# Mutating a nanobody against an Fe2+/Zn2+ uptake regulation protein

The target is the Fe2+/Zn2+ uptake regulation protein from Bacillota: MAKYWTRQRRQLLEYLSAHRDEQMTAQQIAGGMTSEKISISAVYRNLSVLEERGFLKRNVRENTREIYYQYIAAEECRDRLHLSCLVCGKSIHLGEDETERLIQSTLESTGFEIKKSETILYGVCESCRKQ

The starting nanobody, numbered sequentially along its chain, is: QVQLVESGGGSVQAGGSLRLSCAASGNIDGVVIMGWFRQGPGKEREGVASIVLETNTTYYTDSVKGRFTISQDNAKNTIYLQMNSLKPEDTAMYFCAGAERVPRDVHRPSSYAYWGRGTQVTVSS

All structures and effects on binding described here come from calculation, not experiment.

## Isoleucine 28 to leucine, proline 103 to asparagine, arginine 104 to lysine

This mutant is predicted to impair binding, so the starting design remains the current lead. Leu28 still rests on target Met1, and position 103 makes no steady contact either way. Lys104 gains a backbone hydrogen bond to target Arg78 but loses arginine's packing on Ile72 and bond to Ser117, possibly a poor exchange.

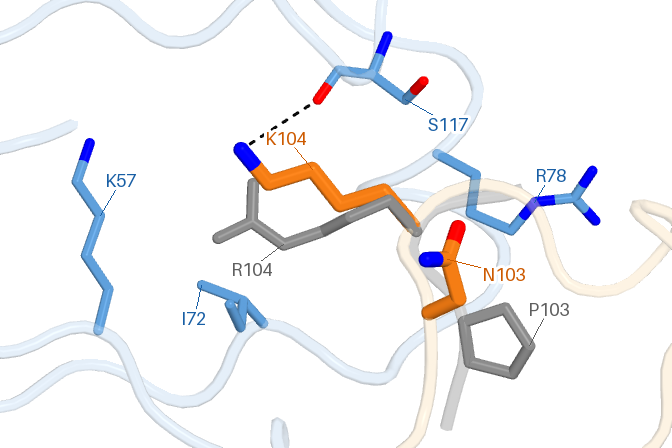
Arginine 104 to lysine and proline 103 to asparagine (old side chains gray, new orange), with target Lys57, Ile72, Arg78 and Ser117 in blue. These views use one predicted model apiece and draw its polar contacts as dashes; the discussion ignores those that don't recur across predictions.

## Threonine 55 to valine

Predicted binding is essentially unchanged, and the mutation is not kept. These similarly shaped side chains both lie against target Leu13, suggesting that the threonine hydroxyl contributes little.

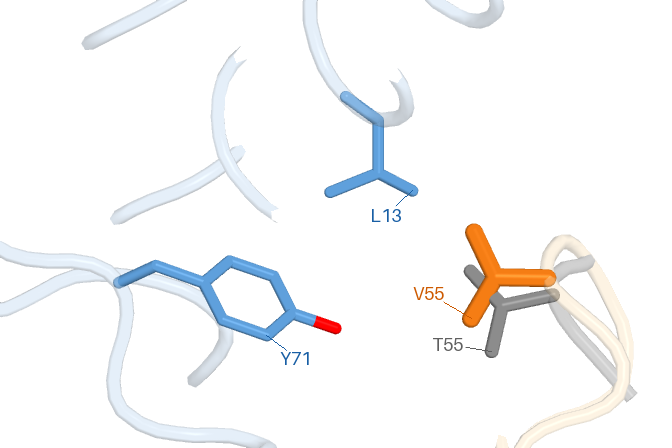
Threonine 55 to valine, with target Leu13 and Tyr71.

## Valine 31 to leucine, glutamate 54 to asparagine, arginine 101 to glutamate, arginine 104 to aspartate

The calculation strongly disfavors this mutant and cannot place it reliably on the target. In the current lead, Glu54 forms a salt bridge with target Arg10, while both arginines hydrogen-bond to the target backbone. Removing one charge and reversing two plausibly disrupts these interactions, though no single mutation can be blamed.

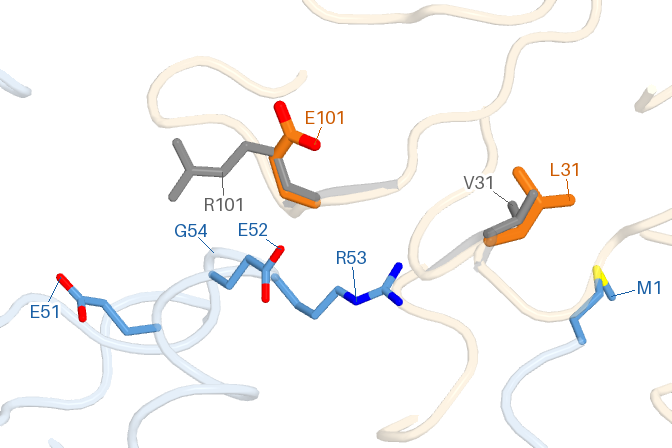
Arginine 101 to glutamate and valine 31 to leucine, overlaid on the earlier pose, with target Met1, Glu51, Glu52 and Arg53.

## Threonine 55 to valine, valine 102 to isoleucine, arginine 104 to asparagine

Predicted binding is improved, and this mutant becomes the current lead. Val55 now touches target Phe55 as well as Leu13, and Ile102 preserves the backbone pairing with target Arg53 and the packing on Gly54 and Phe55. Asn104 hydrogen-bonds to target Glu118 and removes a positive charge from beside target Lys57.

Since Val55 alone made no difference, the gain probably involves the CDR3 mutations at 102 and 104, perhaps through relief of that repulsion. Binder Thr57 also acquires a hydrogen bond to the backbone of target Ala73.

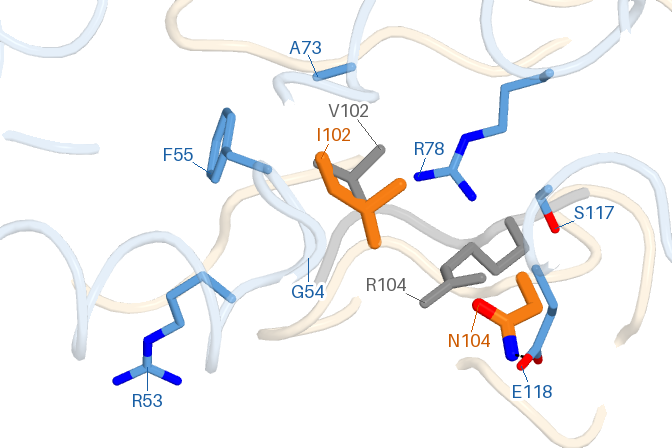
Valine 102 to isoleucine and arginine 104 to asparagine, with target Arg53, Phe55 and Glu118.

## Threonine 57 to isoleucine

This CDR2 mutation is favored by the calculation and carried forward. Threonine bonded to the backbone of target Ala73 and touched Ala74, whereas isoleucine packs against Ala73. Binder Val55 also reaches target Trp5. The nonpolar contact apparently outweighs losing both the hydrogen bond and a salt bridge between binder Glu100 and target Arg53.

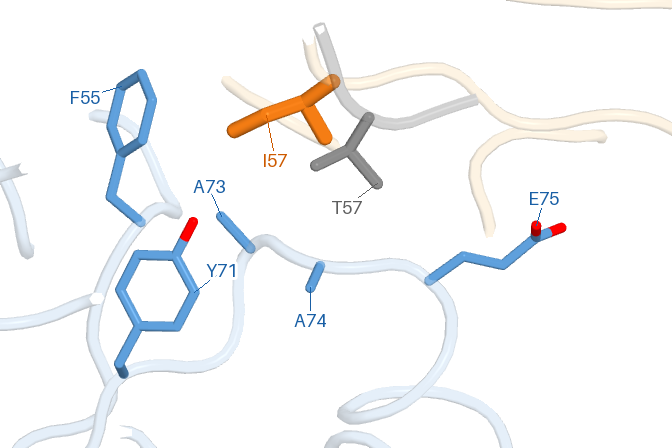
Threonine 57 to isoleucine, with target Phe55, Ala73 and Ala74.

## Tyrosine 59 to arginine

Arginine here is predicted to impair binding, so tyrosine stays. Tyr59 hydrogen-bonds to the backbone of target Ala73 and lies against Glu75 and Arg78. Arginine trades all of this for a salbridge-forming contact with target Asp79, which seems insufficient to replace a ring that both packs and positions a hydroxyl.

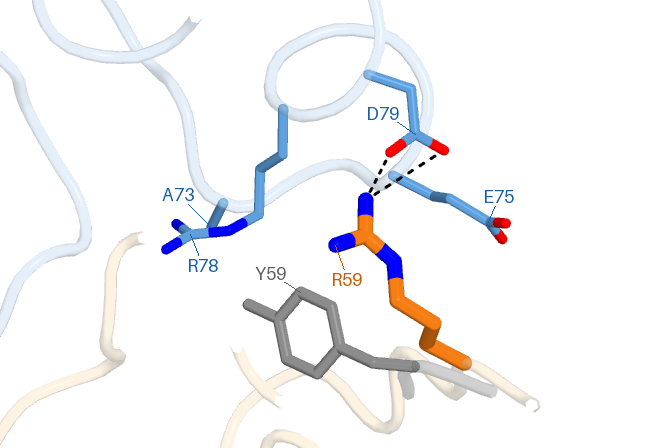
Tyrosine 59 to arginine, with target Ala73, Glu75, Arg78 and Asp79.

## Isoleucine 57 to threonine, arginine 101 to lysine, aspartate 105 to asparagine

Predicted binding is reduced, and the current lead stands. Thr57 recovers its bond to target Ala73, but binder Val55 loses target Trp5. Lys101 lacks arginine's bond to the backbone of target Glu52, and position 105 has no stable contact. Undoing the favorable Ile57 is the likeliest cause.

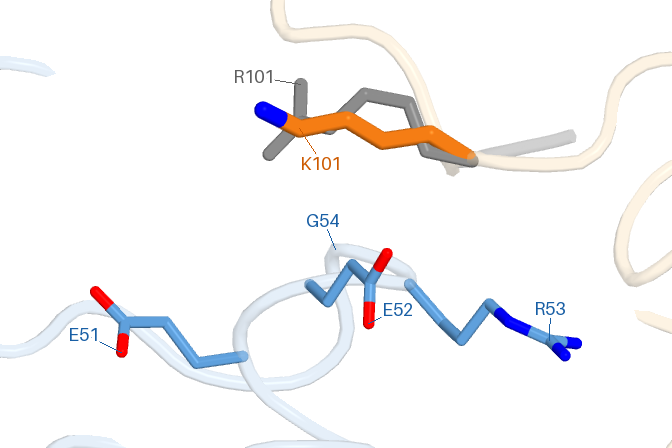
Arginine 101 to lysine, with target Glu51, Glu52, Arg53 and Gly54.

## Arginine 101 to lysine

On its own, this mutation leaves predicted binding about the same and is not adopted. Lysine still packs against target Arg53, so the lost bond to Glu52 appears dispensable. That supports Thr57 as the main liability in the previous mutant.

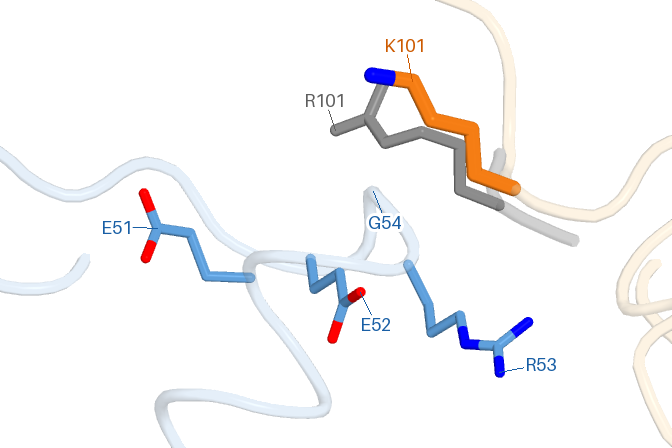
Arginine 101 to lysine, with target Glu52 and Arg53.

## Valine 52 to proline, isoleucine 57 to phenylalanine, tyrosine 59 to threonine, isoleucine 102 to arginine

This combination is predicted to impair binding severely and yields no dependable model of the complex. In the current lead, Val52 and Ile102 both contact target Phe55. Proline may distort CDR2 and arginine would bring charge onto a nonpolar patch, but the mutations at 57 and 59 could matter as much.

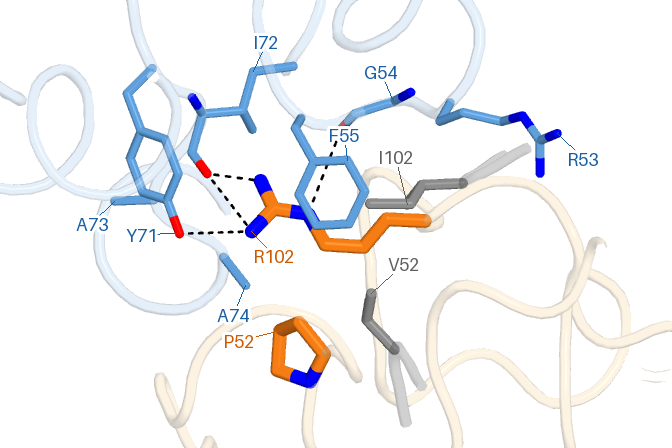
Isoleucine 102 to arginine and valine 52 to proline, overlaid on the earlier pose, with target Arg53, Phe55 and Ala73.

## Proline 109 to alanine

The calculation is essentially indifferent to alanine here, and proline is retained. Neither residue engages the target steadily, and CDR3 does not seem to need proline's rigidity at this position.

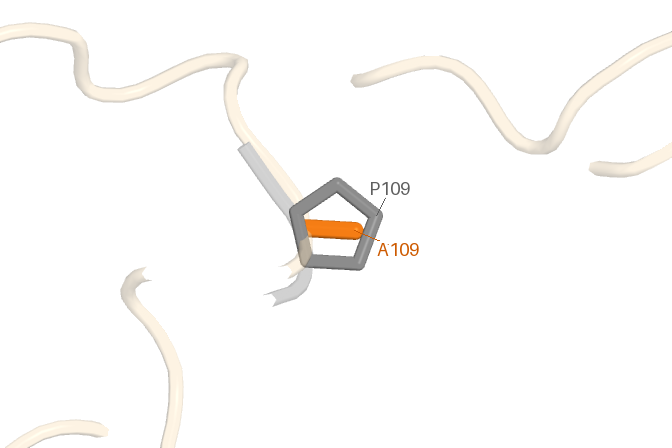
Proline 109 to alanine, with no target residue close enough to show.

## Aspartate 29 to glutamate, glycine 30 to threonine, leucine 53 to tryptophan, asparagine 104 to lysine

Predicted binding hardly moves, and none of these mutations is kept. Positions 29 and 30 only graze the target, before and after. Trp53 gains packing on target Met1 and a backbone hydrogen bond to Trp5. Lys104 replaces the hydrogen bond to target Glu118 with a salt bridge but loses a bond to Ser117. Gains and losses may cancel.

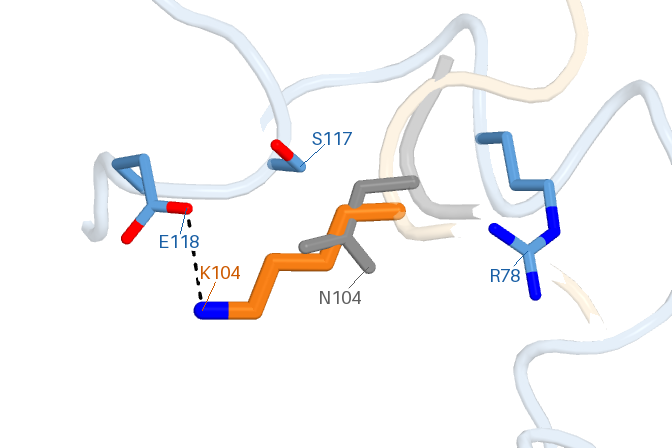
Asparagine 104 to lysine, with target Arg78, Ser117 and Glu118.

## Aspartate 29 to serine, valine 52 to serine, leucine 53 to glutamate, isoleucine 102 to phenylalanine

This mutant is strongly disfavored by the calculation. Phe102 keeps isoleucine's contacts and adds target Ala73, but binder Ile57 loses its hold on that residue, as though crowded out. Ser52 scarcely reaches target Phe55, Glu53 has no steady partner, and binder Glu54 loses its salt bridge to target Arg10. New hydrogen bonds to the target's N-terminus apparently cannot compensate.

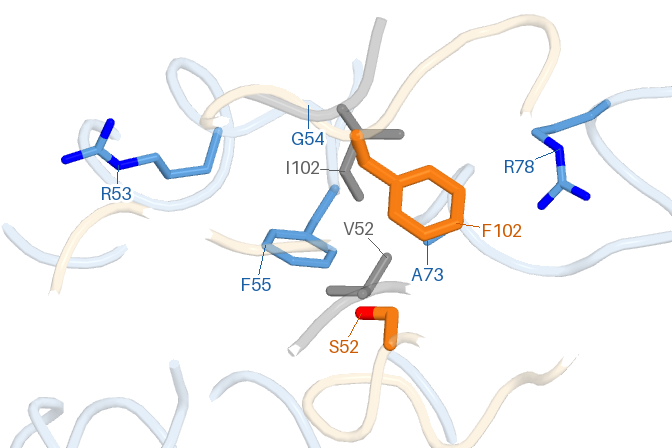
Isoleucine 102 to phenylalanine and valine 52 to serine, with target Phe55, Ala73 and Arg78.

## Isoleucine 57 to threonine, isoleucine 102 to valine, asparagine 104 to arginine, arginine 108 to serine

Predicted binding is greatly reduced. Val102 lacks isoleucine's contact with target Arg78, and binder Val55 again loses target Trp5. Arg104 forms a salt bridge with target Glu118, and Ser108 removes a like charge near target Lys115. Those changes look attractive, but three of the mutations reverse earlier accepted ones, which probably dominates.

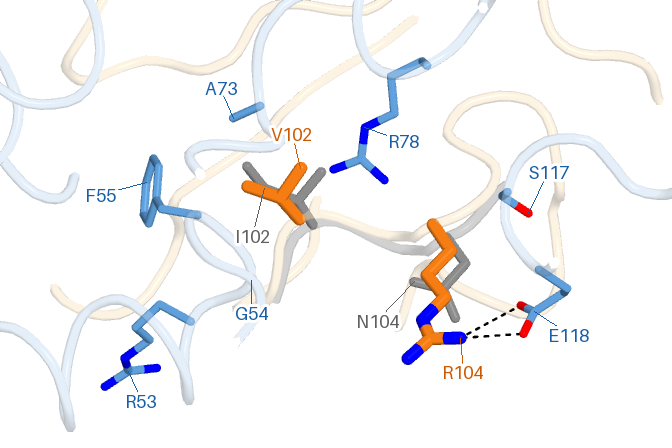
Isoleucine 102 to valine and asparagine 104 to arginine, with target Phe55, Arg78 and Glu118.

## Valine 32 to isoleucine, valine 52 to threonine, arginine 101 to lysine, alanine 113 to serine

Together these mutations are predicted to improve binding, and all four enter the current lead. In CDR1, the longer Ile32 adds target Tyr4 to its contacts with Arg53 and Phe55. Thr52, branched like valine, stays against target Phe55, Lys101 stays against target Arg53, and Ser113 has no steady contact.

Nearby, binder Leu53 gains a backbone hydrogen bond to target Trp5, and binder Val55 regains target Phe55. The extra reach of Ile32 is a reasonable explanation, although it is not tested alone.

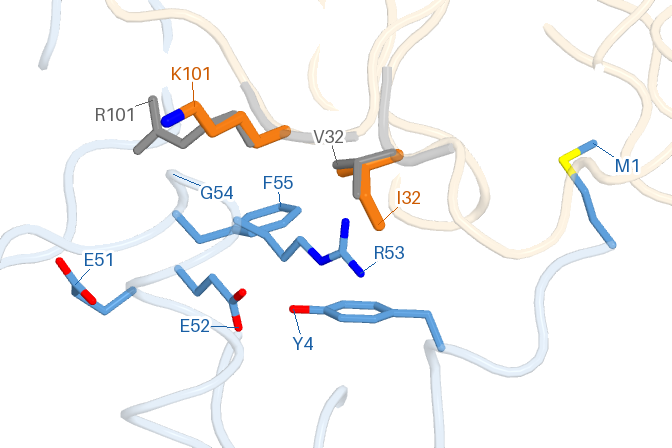
Valine 32 to isoleucine and arginine 101 to lysine, with target Tyr4, Arg53 and Phe55.

## Glycine 30 to glutamine, leucine 53 to phenylalanine, isoleucine 57 to phenylalanine, isoleucine 102 to threonine

Predicted binding falls sharply, and the mutant's position on the target is too uncertain to read contacts from. In the current lead, both isoleucines touch target Phe55. A bulky ring at 57 and a smaller, polar residue at 102 could spoil that fit, though the other mutations may contribute.

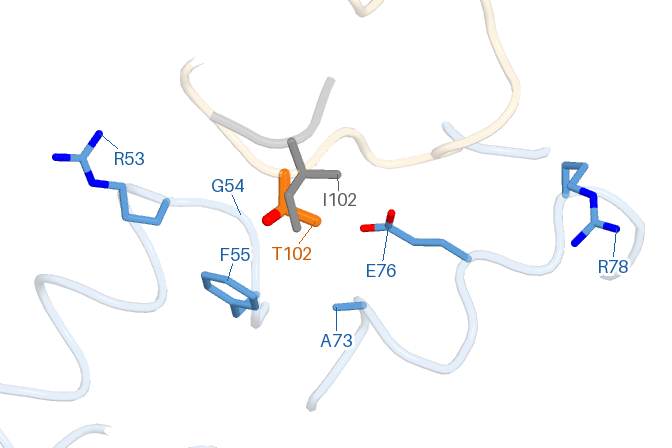
Isoleucine 102 to threonine, with target Arg53, Phe55 and Arg78.

## Glutamate 54 to serine

Serine leaves predicted binding about level and is not kept. It still touches target Trp5, and a backbone hydrogen bond to target Arg10 replaces the salt bridge. The negative charge therefore seems optional.

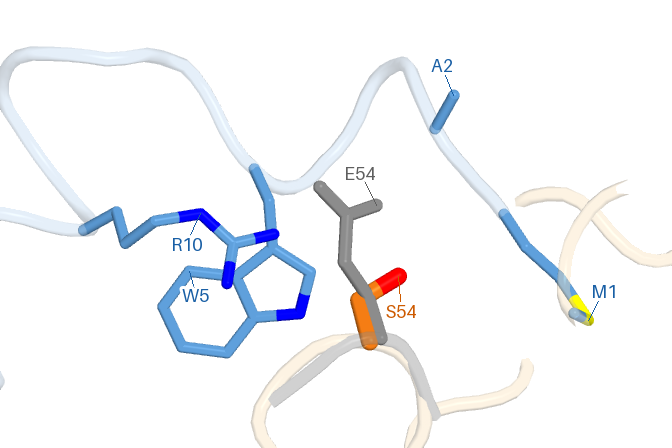
Glutamate 54 to serine, with target Trp5 and Arg10.

## The final design and what the target wants

The best design is the mutant that introduced Ile32, Thr52, Lys101 and Ser113, with Val55, Ile57, Ile102 and Asn104 carried forward. Its predicted binding is far better than that of the starting nanobody, and its interface is modelled with moderate confidence.

Its sequence is: QVQLVESGGGSVQAGGSLRLSCAASGNIDGVIIMGWFRQGPGKEREGVASITLEVNITYYTDSVKGRFTISQDNAKNTIYLQMNSLKPEDTAMYFCAGAEKIPNDVHRPSSYSYWGRGTQVTVSS

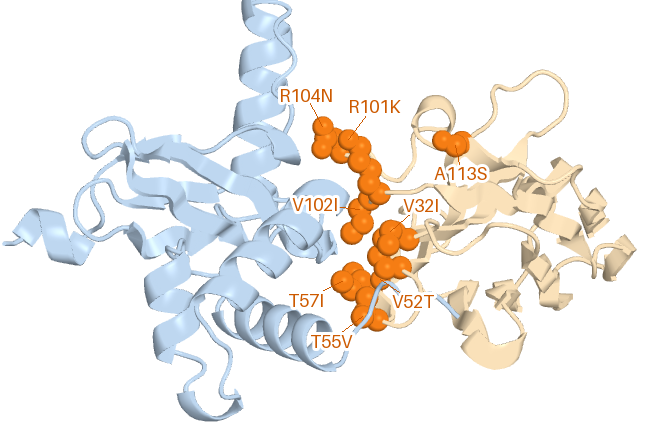
The final complex, with the target pale blue, the binder pale orange and side chains that differ from the start as orange spheres.

The predictions favor compact, branched side chains around target Phe55, supplied by binder Ile32, Thr52, Val55, Ile57 and Ile102. Only Ile57 shows its benefit as a single mutation. Around this mostly nonpolar cluster, the favored designs keep the backbone of binder 102 paired with target Arg53, a tyrosine at 59 against target Ala73 and Glu75, and a neutral asparagine at 104 bonded to target Glu118. Serine at 54, lysine or arginine at 101 and alanine at 109 are tolerated.

The calculation disfavors trading the packing of Tyr59 for a salt bridge, or returning Ile57 to threonine. Its strongest penalties fall on combinations that include arginine, phenylalanine or threonine at 102, proline or serine at 52, phenylalanine at 57, acidic residues at 101 and 104, or several reversions at once. These are best avoided, although their individual costs remain unresolved.